# Flavoprotein from Ktedonobacterales: a VH/VL binder, edit by edit

Our target is a flavoprotein from Ktedonobacterales, and the sequence here may be one domain of it.

Target: MTEEITKRVIYHIVCAAPPAQDVQAFVHLAQAAGWDVCLIATPHAKSFIDGQYLEQLTGHPVRSEFKPIGTTDIFPKMDAMVIAPMTLNTTTKWAQGHADTLALSQLCKGLGLGLPIVAAPCITGPFSRHPAFSPSIALLREYGVKVLYDPERYPAPQIVPWPSILEALNAAASYGPAASF

Starting binder, VH then VL: VH: DVQLQESGPSLVKPSQTLSLTCSVTGDSISDGLWSWIRKFPGNRLEYMGFVFDAENTLYNPSLKSRISITRDTSKNQYYLDLNSVTTEDTATYYCANIRKDYWGQGTLVTVSA VL: DIVLTQSPATLSVTPGNSVSLSCRASQSILYSQHWYQQKSHESPRLLIKYANVLMSGIPSRFSGSGSGTDFTLSINSVETEDFGMYFCQQPFPAGRTFGGGTKLEIK

Everything I say about structure and binding is a computed prediction; none of it has been measured at the bench. Residues are counted sequentially along each chain.

## VH G32P with VL A94L

We begin with two edits made together. Gly32 sits in CDR-H1, where its backbone hydrogen-bonds to target Ser47. Ala94, in CDR-L3, has no lasting contact with the target.

As a result of G32P and A94L, predicted affinity increases, and this variant becomes the template. Pro32 now packs against target Ser47 and Phe48, and Leu94 reaches target Pro157 and Gln158. VH Asp31 also picks up a hydrogen bond to Ser47, while VH Leu33 and Arg99 let go of Phe48. The likely reason is added nonpolar surface at both positions, though we can't divide the credit.

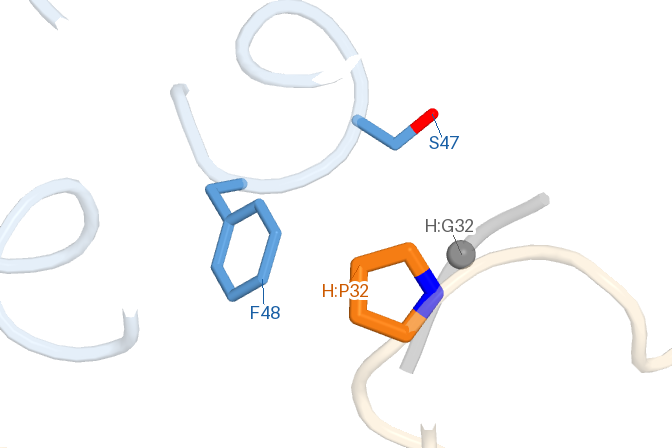
VH G32P beside target Ser47 and Phe48, with the old side chain in gray, the new one in orange and the target's residues in blue. Dashes in these pictures mark polar contacts in a single prediction; the text goes by what most predictions agree on, which may be fewer bonds.

## VH L33K with VH L58F

Now two VH edits. Leu33 in CDR-H1 packs on target Gln21, a helix residue, and Leu58 in CDR-H2 packs on target Pro157, in a loop.

Introduced into this binder, the pair is predicted to be a large setback for binding, so the template stays. The model can't settle on a placement for this variant, so we have no new contacts to read. One plausible reason is that Lys33 puts a positive charge where a greasy side chain was packing. Keep an eye on L58F, because it comes back.

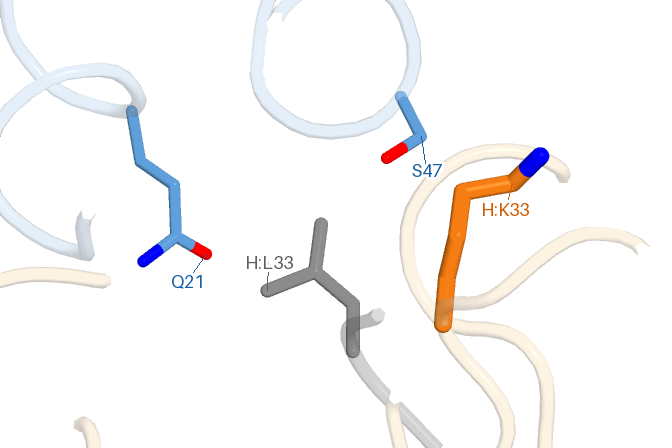
VH L33K, with target Gln21 and Ser47.

## VH E55D with VH L58F

Here is L58F again, this time beside E55D. In the template, Glu55 of CDR-H2 lies against target Phe127, and Leu58 rests on Pro157.

The double mutant should bind the target about as well as the template does, so nothing is carried forward. Asp55 is one carbon shorter and loses steady contact, and Phe58 only grazes Pro157. Meanwhile VH Arg99 packs on Phe48. Neither original contact seems indispensable. And since L58F is tolerated here, suspicion for the previous loss shifts toward L33K.

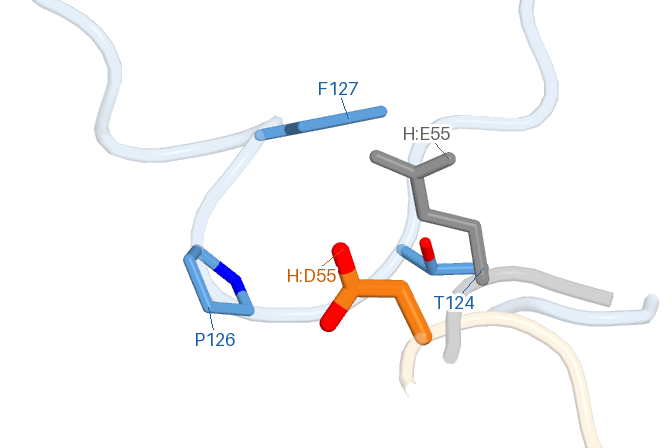
VH E55D, with target Thr124, Pro126 and Phe127.

## VH R99A with VL Y31T

Next we cut back two large side chains. Arg99 in CDR-H3 hydrogen-bonds to the backbone of target Phe48 and packs on Ile49 and Asp50. Tyr31 in CDR-L1 packs on target His28.

As a result of R99A and Y31T, predicted affinity decreases sharply, and the template stands. The modelled pose is too uncertain to give us contacts. Both replacements are much smaller, so lost contact surface is a reasonable inference, but this variant can't say which loss matters more.

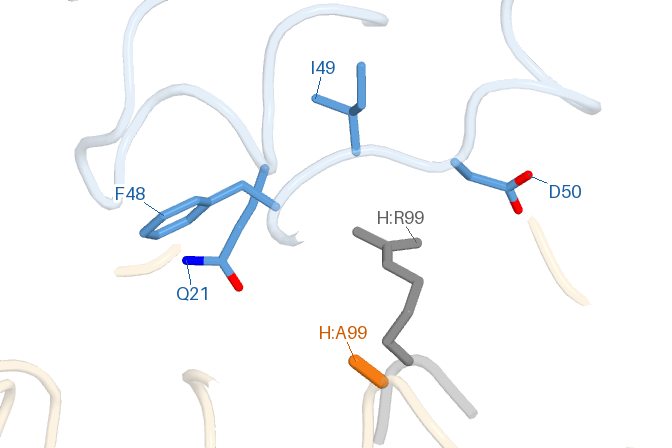
VH R99A, with target Gln21, Phe48, Ile49 and Asp50.

## VH P32R with VH R99I

Arg99 changes again, now to isoleucine, while Pro32, which packs on Ser47 and Phe48, becomes arginine.

Introduced into this binder, the pair is expected to be a neutral change for binding, and we keep the template. Arg32 has only a faint contact with Ser47. Ile99 gives up the hydrogen bond but packs on Phe48, and Leu33 packs there too. So the arginine at 99 is perhaps replaceable when a sizeable nonpolar side chain takes over, something alanine is too small to do.

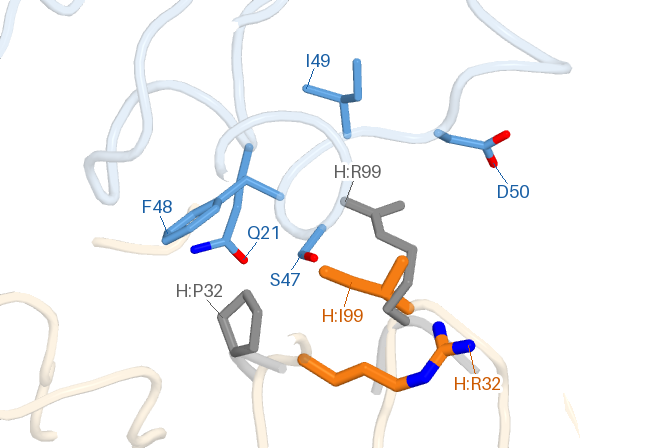
VH R99I and P32R, with target Gln21, Ser47, Phe48, Ile49 and Asp50.

## VH R99Y with VL V53W

What about an aromatic at 99? Arg99 becomes tyrosine, and in CDR-L2, Val53, which packs on target Tyr53, becomes tryptophan.

The R99Y and V53W mutant should bind the target far less avidly than the template, which therefore stays. Yet the contacts look richer: Tyr99 packs on Phe48, Ile49 and Asp50 and hydrogen-bonds to the backbone of the last two, and Trp53 adds Gln56. Asp31 does lose its packing on Ser47, but the contacts as a whole don't explain so large a drop.

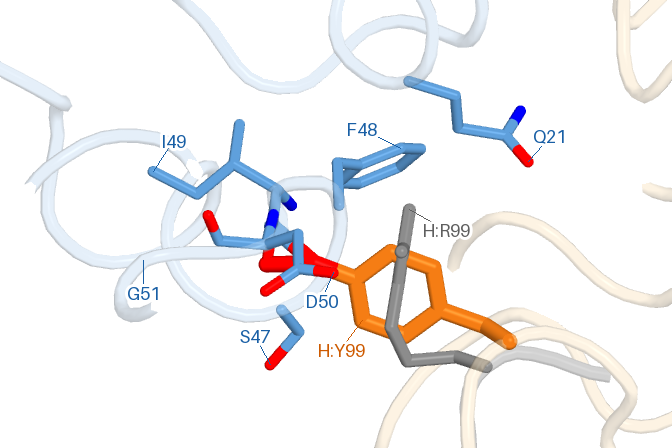
VH R99Y, with target Gln21, Ser47, Phe48, Ile49, Asp50 and Gly51.

## VL Y50R with VL F92K

Over to the light chain. Tyr50 in CDR-L2 packs on target Gln24, Asp50 and Tyr53. Phe92 in CDR-L3 packs on Asp22 and Ala25. Both aromatics become positively charged, close to target acids.

As a result of Y50R and F92K, predicted affinity falls a long way, and the template is unchanged. No trustworthy pose comes out. Opposite charges nearby are evidently not enough in this prediction; losing two aromatic surfaces may cost more.

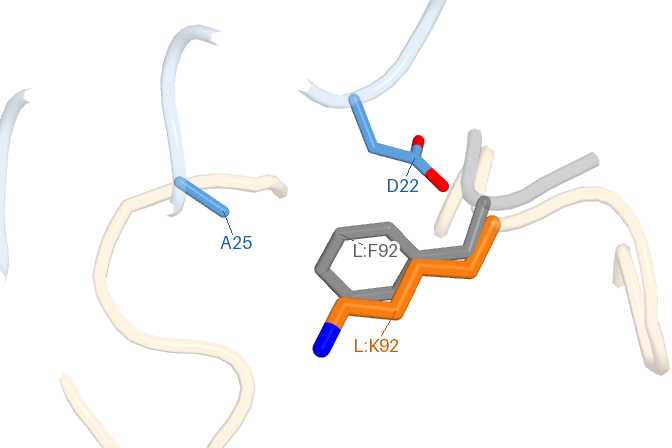
VL F92K laid onto the earlier design's pose, with target Asp22 and Ala25.

## VH F50M with VH L58V

Back in CDR-H2, Phe50 packs on target Phe48, and Leu58 on Pro157.

Introduced into this binder, F50M with L58V is predicted to be a setback for binding, so the template holds its place. Val58 keeps Pro157. Met50 leaves Phe48 and makes only slight contact with Gln21, and Asp31 loses its contacts with Ser47. The lost packing on Phe48 is the likeliest reason, though Val58 is also smaller than leucine.

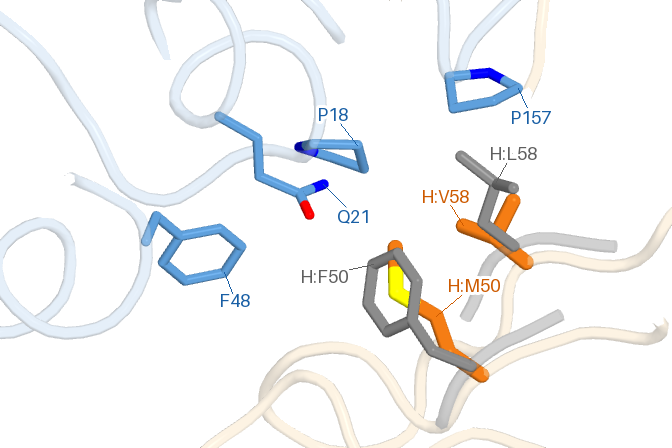
VH L58V and F50M, with target Pro18, Gln21, Phe48 and Pro157.

## VH L33I with VL Y50S

This variant pairs a gentle edit with a drastic one. Leu33, packed on Gln21, becomes its isomer isoleucine; Tyr50, packed on Gln24, Asp50 and Tyr53, becomes serine.

The double mutant should bind the target far less avidly than the template, and we move on without it. The model offers no reliable interface. Serine removes the whole aromatic ring, which makes Y50S the natural suspect, but L33I is never tried without it.

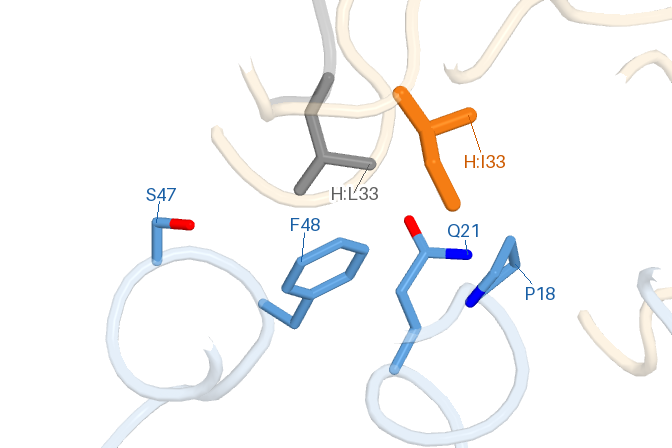
VH L33I, with target Pro18, Gln21, Ser47 and Phe48.

## VL L30P with VL Y50E

Tyr50 once more, now to glutamate. Alongside it, Leu30 of CDR-L1, which packs on target Ala25 and Leu29, becomes proline.

As a result of L30P and Y50E, predicted affinity drops heavily, and the template remains. Again, the predicted placement can't be trusted. Glu50 would bring a negative charge near target Asp50, so repulsion may add to the loss of the ring. The effect of L30P stays hidden.

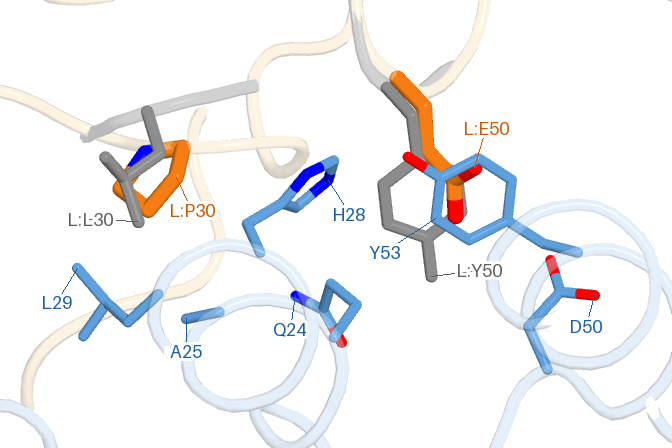
VL Y50E and L30P laid onto the earlier design's pose, with target Gln24, Ala25, His28, Leu29, Asp50 and Tyr53.

## VH L58M with VL L94P

These two positions both face target Pro157: Leu58 from VH, and Leu94 from VL, which also touches Gln158.

Introduced into this binder, the pair is predicted to be neutral for binding, and the template carries on. Met58 still packs on Pro157, while Pro94 loses steady contact. Methionine is another flexible nonpolar side chain, which probably makes it an easy substitute. The leucine at 94 doesn't look essential.

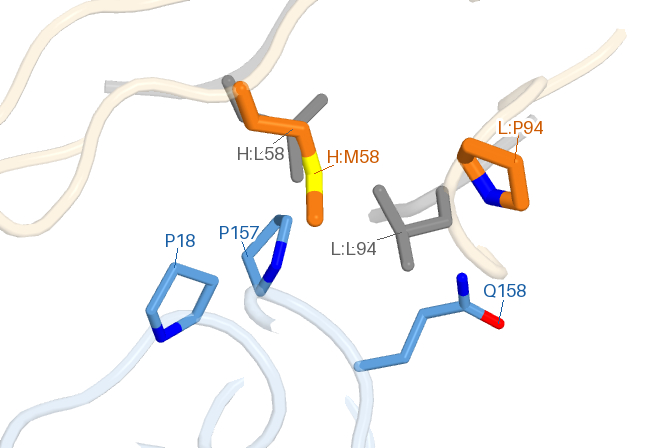
VH L58M and VL L94P, with target Pro18, Pro157 and Gln158.

## VH F50Y with VL Y31E

Phe50, packed on Phe48, gains a hydroxyl as tyrosine. Tyr31, packed on His28, becomes glutamate.

The F50Y and Y31E mutant should bind the target much less avidly than the template, so neither edit is kept. The new contacts look attractive: Tyr50 hydrogen-bonds to Gln21, and Glu31 both hydrogen-bonds to and packs on His28. Those gains apparently don't repay the lost Phe48 packing and the missing light-chain ring.

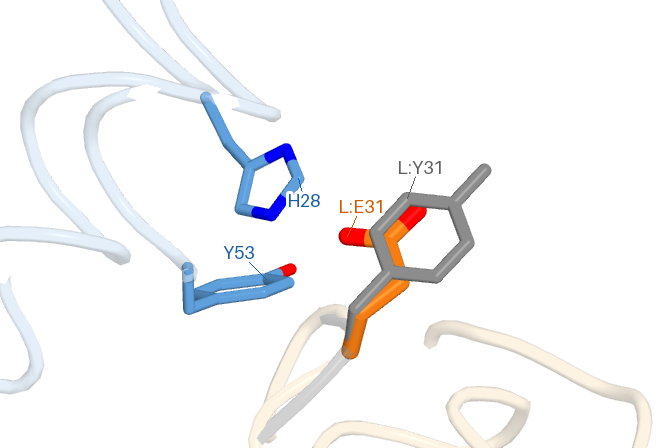
VL Y31E, with target His28 and Tyr53.

## VL F92M with VL L94Y

In CDR-L3, Phe92 packs on Asp22 and Ala25, and Leu94 on Pro157 and Gln158.

As a result of F92M and L94Y, predicted affinity holds, and the template does too. Met92 keeps Asp22 but drops Ala25, and Tyr94 makes no steady contact. A nonpolar methionine seems an acceptable stand-in for Phe92, in contrast to the charged lysine we saw earlier.

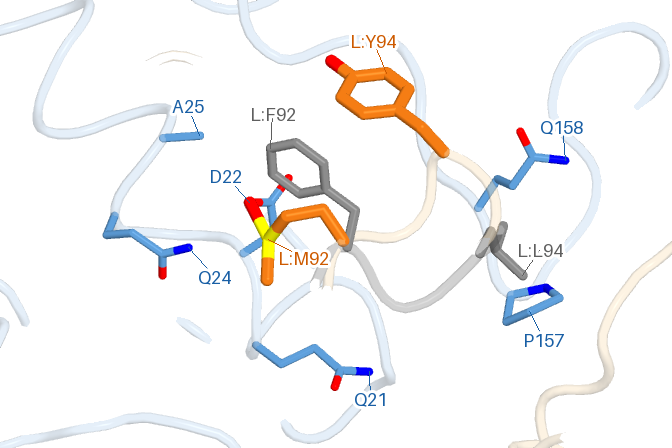
VL F92M and L94Y, with target Gln21, Asp22, Gln24, Ala25, Pro157 and Gln158.

## VL S32N with VL Y50L

Ser32 in CDR-L1 hydrogen-bonds to target Gln24, and Tyr50 packs on that same glutamine as well as Asp50 and Tyr53. They become asparagine and leucine.

Introduced into this binder, S32N with Y50L is predicted to be a severe setback for binding, and the template is untouched. The model finds no dependable pose. Leu50 is nonpolar but not aromatic, so greasiness alone may not replace the tyrosine. The larger Asn32 could also contribute.

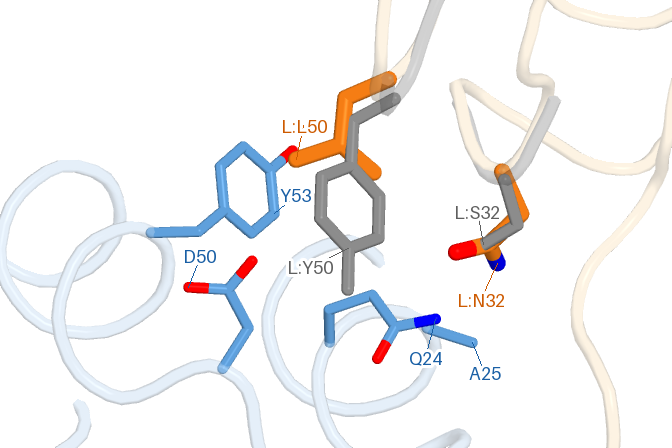
VL Y50L and S32N laid onto the earlier design's pose, with target Gln24, Ala25, Asp50 and Tyr53.

## VH F50Y with VL Y31D

F50Y returns, and this time Tyr31 becomes aspartate, one carbon shorter than glutamate.

The double mutant should bind the target less avidly than the template, which we keep. The predicted loss is smaller than with Glu31. Asp31 packs on His28 and hydrogen-bonds to both His28 and Tyr53, while Tyr50 merely skims Pro18, Gln21 and Phe48. With F50Y common to both variants, the shorter acid appears less harmful, but losing the aromatic ring still looks costly.

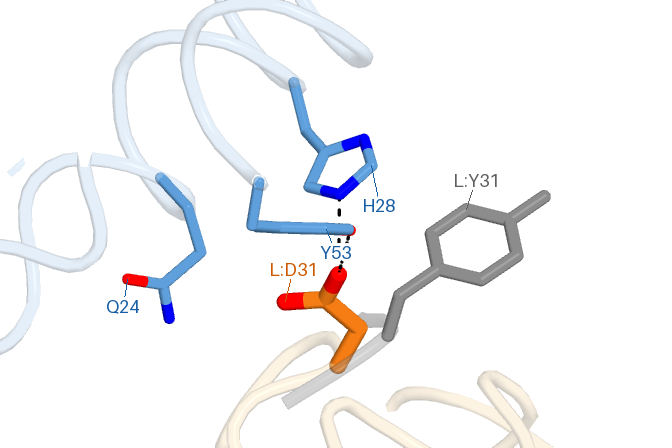
VL Y31D, with target Gln24, His28 and Tyr53.

## VH P32W with VH L33H

Two neighbours in CDR-H1 change: Pro32, on Ser47 and Phe48, to tryptophan, and Leu33, on Gln21, to histidine.

As a result of P32W and L33H, predicted affinity decreases greatly, and the template stays. Trp32 keeps only Ser47. His33 hydrogen-bonds to the backbone of Ser47 and packs on Phe48, but leaves Gln21, and Asp31 loses Ser47. Trading compact, nonpolar residues for a bulky one and a polar one may be the problem; we can't separate them.

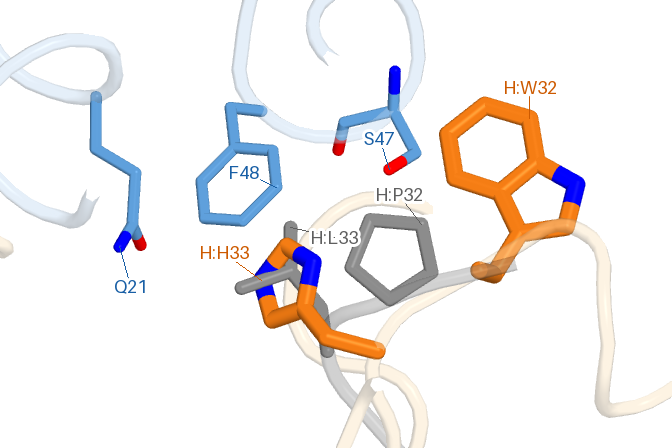
VH L33H and P32W, with the old binder laid onto the new pose and target Gln21, Ser47 and Phe48.

## VH F52Y with VL L94F

Phe52 in CDR-H2 packs on Phe48, and Leu94 on Pro157 and Gln158. They become tyrosine and phenylalanine.

Introduced into this binder, the pair is predicted to be an improvement for binding, and it becomes the template. Tyr52 packs on Pro18, Phe48 and Pro157; Phe94 covers Pro18, Pro19, Pro157 and Gln158. Asp31 loses Ser47 and Phe92 loses Asp22, but broader aromatic contact with the prolines probably outweighs that. The credit is shared.

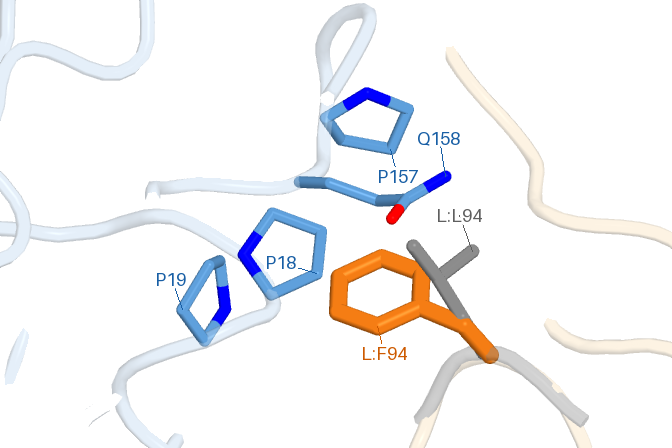
VL L94F, with target Pro18, Pro19, Pro157 and Gln158.

## The best design

This last template is the overall best, predicted to bind far better than the starting binder. It carries G32P and F52Y in VH, and A94F in VL.

Final binder, VH then VL: VH: DVQLQESGPSLVKPSQTLSLTCSVTGDSISDPLWSWIRKFPGNRLEYMGFVYDAENTLYNPSLKSRISITRDTSKNQYYLDLNSVTTEDTATYYCANIRKDYWGQGTLVTVSA VL: DIVLTQSPATLSVTPGNSVSLSCRASQSILYSQHWYQQKSHESPRLLIKYANVLMSGIPSRFSGSGSGTDFTLSINSVETEDFGMYFCQQPFPFGRTFGGGTKLEIK

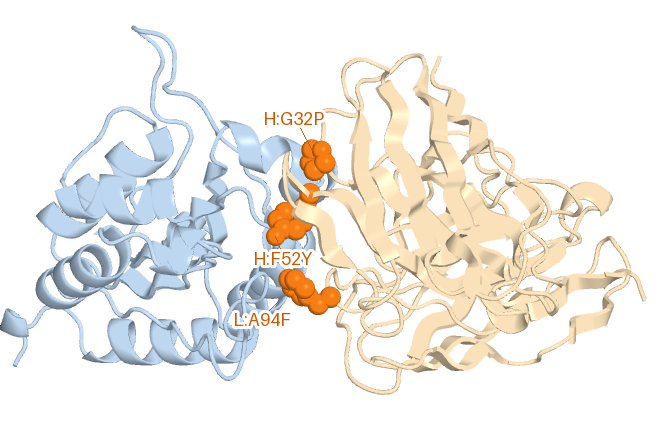
The whole final complex, with the target in pale blue, the binder in pale orange and the side chains that differ from the start as orange spheres.

## What this target wants from a binder

The predictions favor nonpolar and aromatic surface against target Pro18, Phe48 and Pro157. Tyr52 in VH and Phe94 in VL supply it, with compact Pro32 beside Ser47 and Phe48. Position 94 tolerates other residues, and Tyr94 gained nothing, so an aromatic there helps only if it makes contact.

In VL, keep Tyr50: arginine, serine, glutamate and leucine all accompany large predicted losses, though always with a second edit. Tyr31 also seems to want its ring, even when an acid can hydrogen-bond to His28. Position 92 accepts methionine, but lysine is a risk.

In VH, keep Leu33, since no replacement tried there does well, and lysine looks especially poor. Phe50 is best left alone too, although it isn't among the final model's clear contacts. Position 58 takes phenylalanine or methionine without apparent harm. At 99, arginine or isoleucine looks acceptable, while alanine and tyrosine came with heavy losses in paired edits.

Above all, be wary of buying a new hydrogen bond or charge with lost packing. On this surface, the predictions rarely reward that trade.